Nanobody design against an Amycolatopsis STAS domain-containing protein

The target was a STAS domain-containing protein from an unclassified Amycolatopsis.

Target sequence (possibly one domain of the protein): MPSHENASAGSSADDSLVVARRHIDGVTVLTVTGEVDLLTVADFTAALGSVPPGPLALDLTGVTFLDSSGINAILRASGKVEAAGDRLLVIADIADETDTVGRPLRLSGADELLTFAPSVTAALARLR

Starting nanobody, numbered sequentially along the chain: QVQLVESGGGLVQAGGSLTLSCVASGRTDSIRAMGWFRQAPGKEREFVAAISAAGGITNYADSVKGRFTISRDDAKNTVYLQMNSLKPEETAVYYCAALVKDREDDVIRVKTYWGQGTQVTVSS

All structures were predicted, and each binding outcome came from scoring the modelled interface, not from measurement.

The first candidate carried Ile108Val in CDR3, and its predicted effect was neutral. Ile108 had made a backbone hydrogen bond with target Val19 and rested against target Ala47. The shorter valine kept the bond but lost the Ala47 contact, while binder Trp114 gained a backbone bond with target Ser12. The starting design remained the current lead.

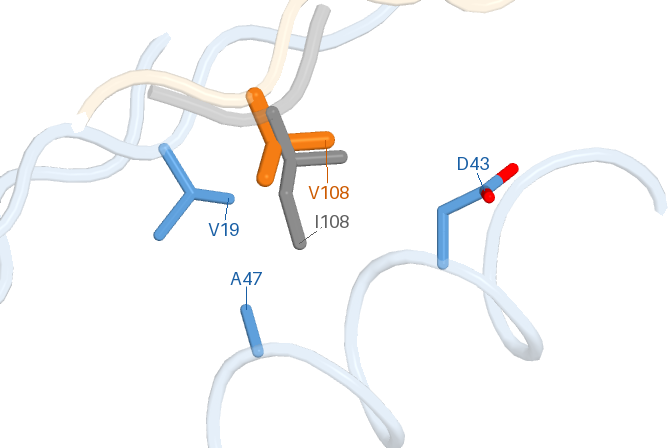
Ile108Val near target Val19, Asp43 and Ala47, with the old side chain in gray, the new one in orange and target residues in blue. Dashes in these pictures mark polar contacts in a single prediction; only those that persist from model to model count as bonds in the text.

Lys111Asn and Thr112Val, made together in CDR3, were expected to reduce affinity. Lys111 had lain against target Ala13, and Thr112 had hydrogen-bonded to target Ser16 and, through its backbone, to target Asp14. The candidate could not be placed reliably on the target. Valine lacks threonine's hydroxyl, so a lost polar contact was a plausible cause, but the two mutations were not separated. Neither was kept.

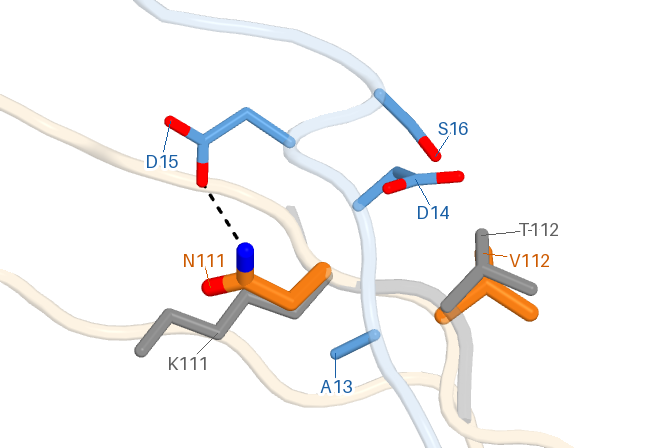
Thr112Val and Lys111Asn with target Ala13, Asp14, Asp15 and Ser16.

Val110Leu, also in CDR3, was superior by the score. Valine had made backbone hydrogen bonds with target Ser16 and Leu17 and sat against target Leu17 and Asp43. Leucine preserved all of this and also reached target Thr40, suggesting that its extra carbon better filled the space between the target's strand and helix. Binder Trp114 gained a backbone bond with target Ser12 as well. This candidate became the current lead.

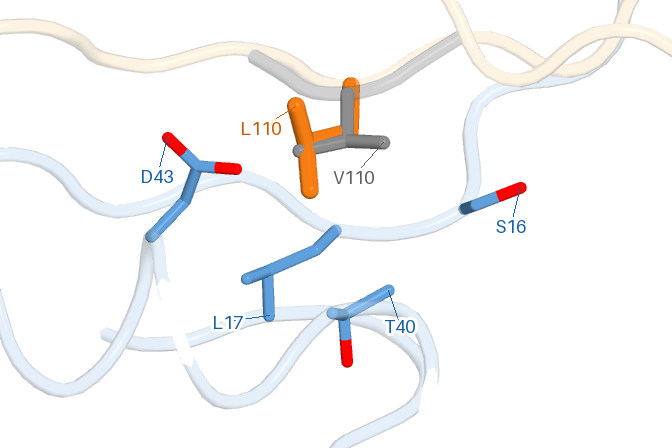
Val110Leu among target Ser16, Leu17, Thr40 and Asp43.

The predicted effect of Glu104Tyr in CDR3 was negative. Neither glutamate nor tyrosine held a stable contact with the target, and the only addition was binder Lys111 lying against target Asp15. The contacts did not explain the result, and Glu104 was retained.

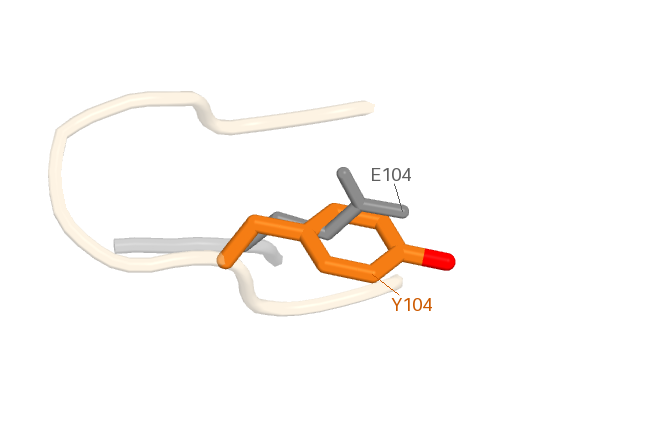
Glu104Tyr, with no target residue close enough to be drawn.

Arg32Tyr in CDR1 was expected to reduce affinity greatly. Arg32 had formed a salt bridge with Asp43 on the target's helix, and with tyrosine there the binding arrangement became uncertain. A neutral aromatic ring cannot replace that charge pairing, which probably helped to anchor the nanobody. The mutation was dropped.

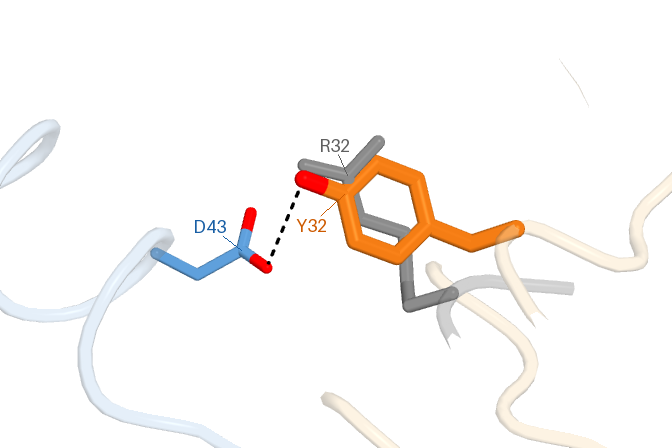
Arg32Tyr with target Asp43.

A candidate combining Leu99Met and Ile108Leu in CDR3 was inferior to the current lead by the score. Met99 kept leucine's contact with target Leu39 and added target Thr40. Leu108 kept the backbone bond with target Val19, but its side chain lay against target Val19 and Asp43 instead of Ala47. These contacts offered no clear reason for the decline, which could not be assigned to either mutation. The pair was set aside.

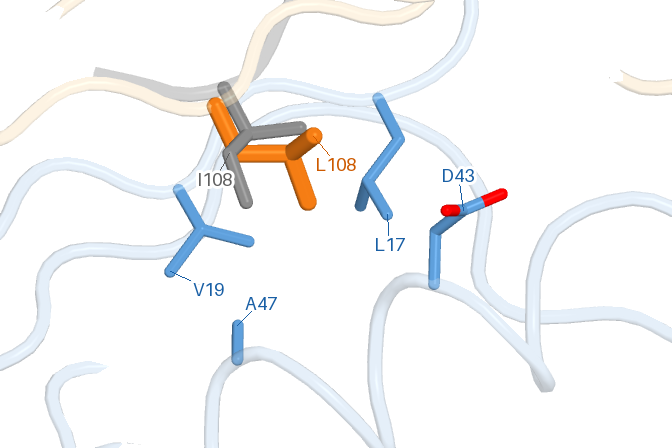
Ile108Leu with target Leu17, Val19, Asp43 and Ala47.

For Ile108Tyr with Tyr113Leu, both in CDR3, the predicted effect was strongly negative. Ile108 had bonded to the backbone of target Val19 and touched target Ala47, while Tyr113 had rested on target Ala13. No dependable model of the new complex emerged. Tyrosine may have been too bulky for position 108, or the ring at 113 may have been missed. The current lead was unchanged.

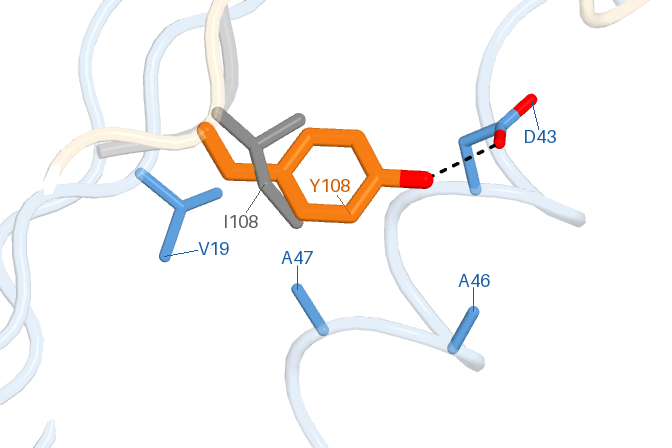
Ile108Tyr with target Val19, Asp43, Ala46 and Ala47.

Ala53Trp in CDR2 and Lys101Gly in CDR3 were together expected to enhance affinity. Position 53 had no lasting target contact before or after, and glycine gave up the packing and salt bridge that Lys101 had made with target Asp43. The nanobody shifted on the target, bringing framework Phe37 onto target Leu39 and framework Phe47 onto target Leu38, and binder Thr112 gained a backbone hydrogen bond to target Ser16. In exchange, binder Arg109 no longer lay against target Asp15, binder Leu110 left target Thr40, and binder Trp114 lost its backbone bond with target Ser12.

Covering the target's leucines with aromatic rings may have outweighed these losses, although neither mutation could be credited alone. Both were carried into the current lead.

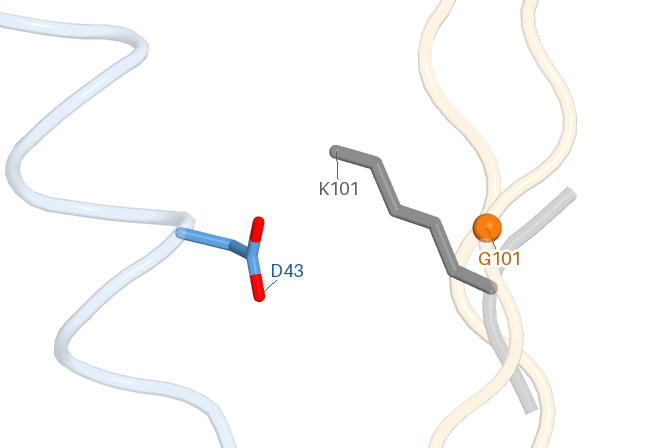
Lys101Gly with target Asp43.

The CDR3 pair Asp106Lys and Tyr113Ser was about level with the current lead by the score. Lys106 kept the backbone hydrogen bond with target Arg21 but lost aspartate's salt bridge and packing there. Tyr113 had only grazed target Ser12, and serine made no persistent contact. Tolerance of a charge reversal suggested that this salt bridge was dispensable, at least in this combination. Neither mutation was adopted.

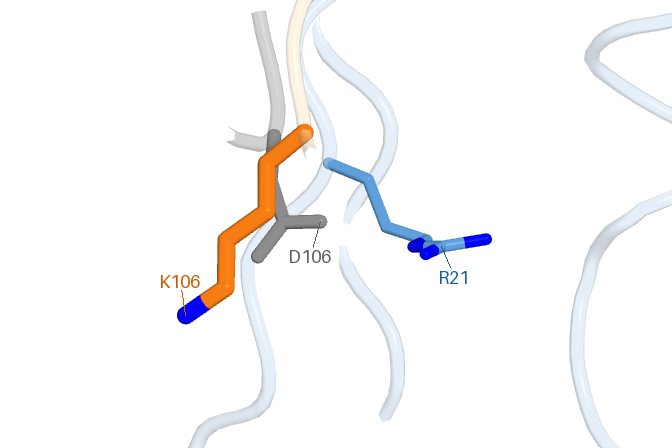
Asp106Lys with target Arg21.

Ser52Thr in CDR2, combined with Ile108Leu in CDR3, had a positive predicted effect. Threonine, like serine, only brushed target Ala42, and leucine, like isoleucine, bonded through its backbone to target Val19, so the contacts did not account for the gain. Ile108Leu had earlier been part of an inferior candidate, but with another partner and before the nanobody shifted, and its own contribution remained unknown. Both mutations joined the current lead.

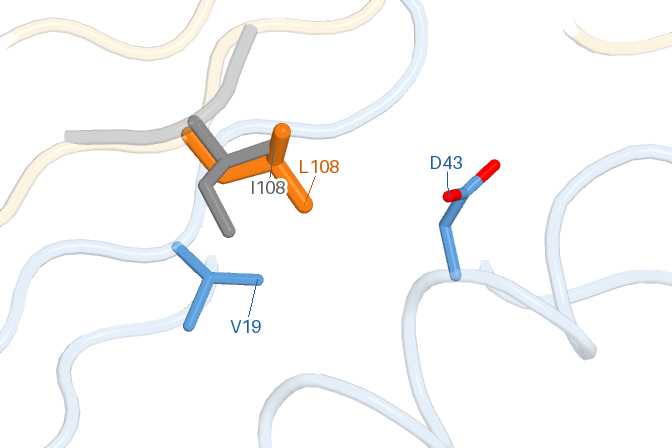
Ile108Leu with target Val19 and Asp43.

With Ala33Arg in CDR1 and Arg103Glu in CDR3, the next candidate was inferior by the score. Ala33 had scarcely reached target Leu39, whereas arginine lay against it, hydrogen-bonded to its backbone and formed a salt bridge with target Asp43. Glu103 paired with target Arg21, where Arg103 had made no stable contact. Binder Arg45 also gained a bond to the backbone of target Pro2, but binder Asn59 came away from target Leu38. Despite its new polar contacts, the candidate was not kept.

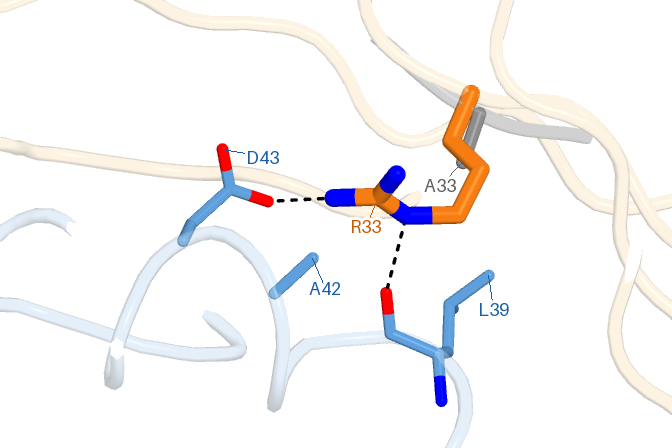
Ala33Arg with target Leu39, Ala42 and Asp43.

Gly101Pro in CDR3 was expected to reduce affinity sharply. Neither residue contacted the target consistently, but the surroundings changed. Binder Leu110 replaced binder Leu99 against target Thr40, binder Thr112 lost its backbone bond to target Ser16, and binder Trp114 gained a hydrogen bond to target Asp14. Proline restricts the backbone far more than glycine or the original lysine, so it probably distorted the loop. Gly101 stayed.

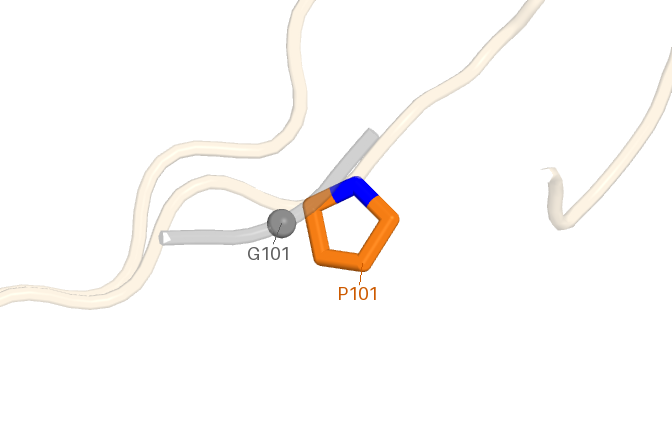
Gly101Pro, with no target residue near enough to be shown.

Pairing Ala33Arg with Glu104Tyr gave a candidate that was far inferior by the score. Arg33 again replaced alanine's marginal contact with packing and a hydrogen bond at target Leu39 and a salt bridge to target Asp43. Binder Asn59 again lost target Leu38, while binder Leu110 gained target Thr40. Position 104 had no steady partner on the target in either form. Glu104Tyr had been unfavorable alone in an earlier lead, so both mutations may have contributed, and both were discarded.

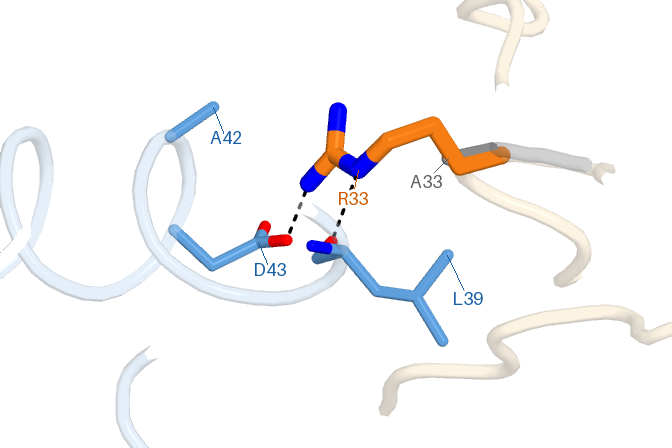
Ala33Arg beside target Leu39, Ala42 and Asp43.

The predicted effect of Ala33Arg with the CDR2 mutation Ala54Glu was negative. Arg33 engaged target Leu39 and Asp43 as before, and position 54 held no target contact as either alanine or glutamate. Binder Asn59 lost its contact with target Leu38, and binder Arg103 came close to target Arg21, a potentially repulsive meeting of positive charges. The current lead stood.

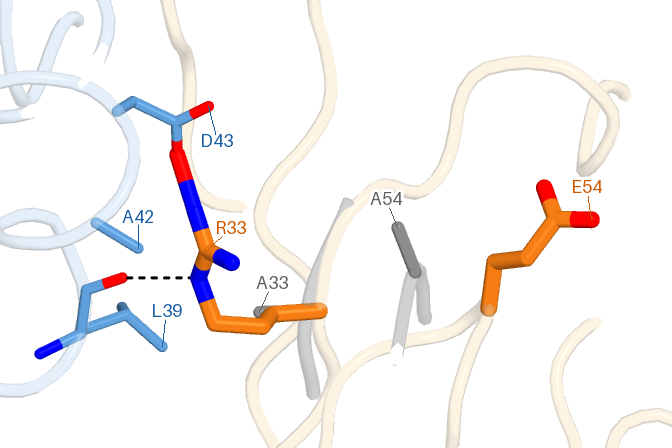
Ala33Arg and Ala54Glu with target Leu39, Ala42 and Asp43.

Ala54Glu alone was expected to leave affinity about the same. The position still made no stable target contact, although framework Arg45 and Tyr95 now touched target Pro2 and Met1, respectively. The mutation was not adopted, but its neutrality pointed to Ala33Arg as the source of the preceding decline.

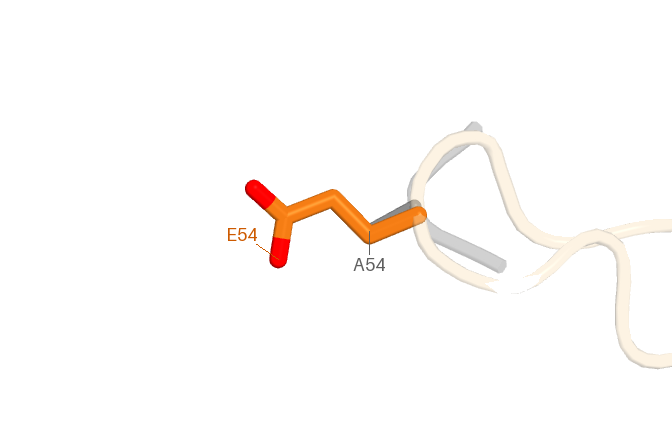
Ala54Glu, with no target residue within drawing range.

Ala33Arg together with Asp105Glu in CDR3 was expected to reduce affinity. Arg33 bonded to the backbone of target Leu39 and paired with target Asp43, while Glu105 just reached target Arg21, which aspartate had not steadily touched. Binder Asn59 lost target Leu38, as in every candidate with Arg33. Fitting a long, charged side chain into alanine's place seemed to disturb nearby packing by more than its new bonds repaid. Neither mutation was kept.

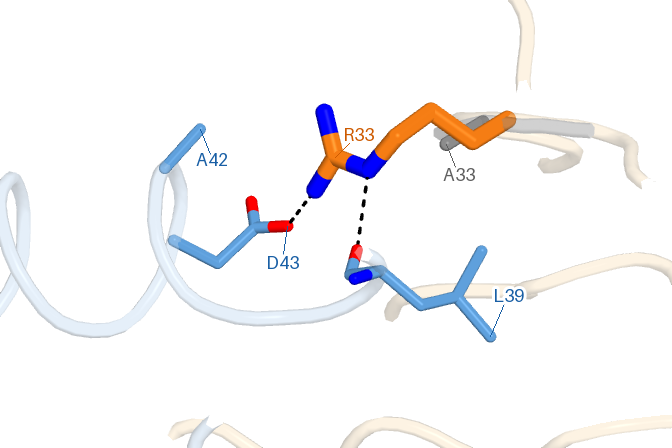
Ala33Arg near target Leu39, Ala42 and Asp43.

By the score, the CDR3 combination of Asp106Glu and Arg109Leu was inferior. Glu106 reproduced aspartate's backbone bond, packing and salt bridge with target Arg21. Arg109 had paired with target Asp15 and lain across target Val18, whereas leucine made only glancing contact with target Asp15, Leu17 and Val18. Loss of arginine's charge and reach was the likelier cause, though it was not tested alone. The pair was rejected.

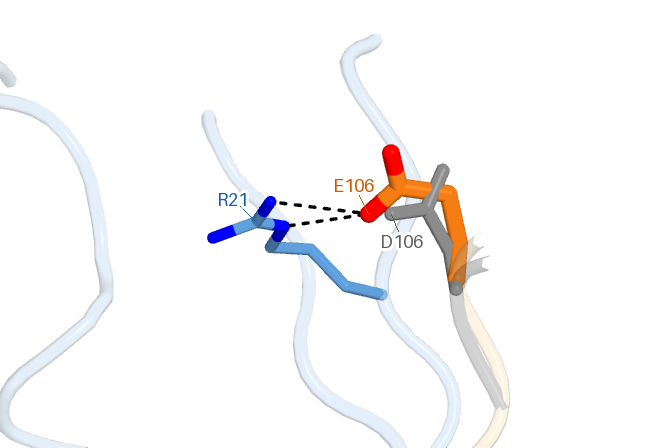
Asp106Glu with target Arg21.

Ala97Gly and Lys111Asn, both in CDR3, had a negative predicted effect. Glycine removed alanine's light touch on target Leu39, and Asn111 lay against target Asp14 in place of lysine's salt bridge with target Asp15. Losing a positive charge beside this acidic stretch may have been costly, but glycine could also have loosened the base of the loop. Neither was carried forward.

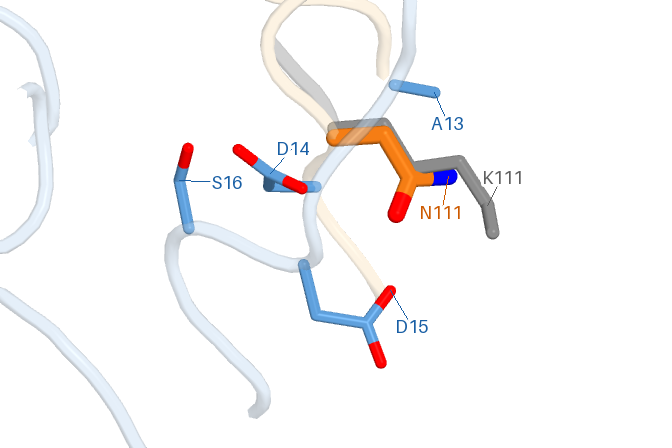
Lys111Asn with target Ala13, Asp14, Asp15 and Ser16.

The best design overall carried Ser52Thr, Ala53Trp, Lys101Gly, Ile108Leu and Val110Leu. It was far superior to the starting nanobody by the score, and its interface was predicted with confidence.

Final sequence: QVQLVESGGGLVQAGGSLTLSCVASGRTDSIRAMGWFRQAPGKEREFVAAITWAGGITNYADSVKGRFTISRDDAKNTVYLQMNSLKPEETAVYYCAALVGDREDDVLRLKTYWGQGTQVTVSS

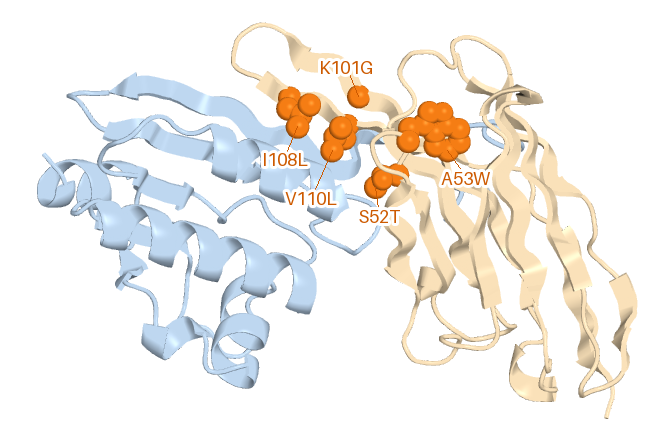
The whole final complex, with the target in pale blue, the binder in pale orange and the side chains that differ from the start as orange spheres.

The predictions favored a binder whose CDR3 ran alongside the target's strand, with binder positions 106, 108, 110 and 112 making backbone hydrogen bonds along the stretch from target Asp14 to Arg21. Leucine was preferred to valine at 110, between the target's strand and helix, and medium-sized aliphatic side chains suited 108. Paired mutations gave more tentative support for positive charges at binder 109 and 111, facing target Asp15, and for a hydroxyl at 112, facing target Ser16. The charge at 106 appeared less important.

Beyond the strand, the predictions favored binder Arg32 paired with target Asp43, and coverage of target Leu38 and Leu39 by the binder's hydrophobic Phe37, Phe47 and Leu99, together with Asn59. The phenylalanine contacts arrived with the combination of Gly101 and Trp53, and Thr52 with Leu108 was likewise favored as a pair. The binder changes to avoid were tyrosine at 32 or 104, proline at 101, arginine in place of the small Ala33, and Tyr108 combined with Leu113. Extra salt bridges brought no predicted benefit when they came with lost packing on target Leu38.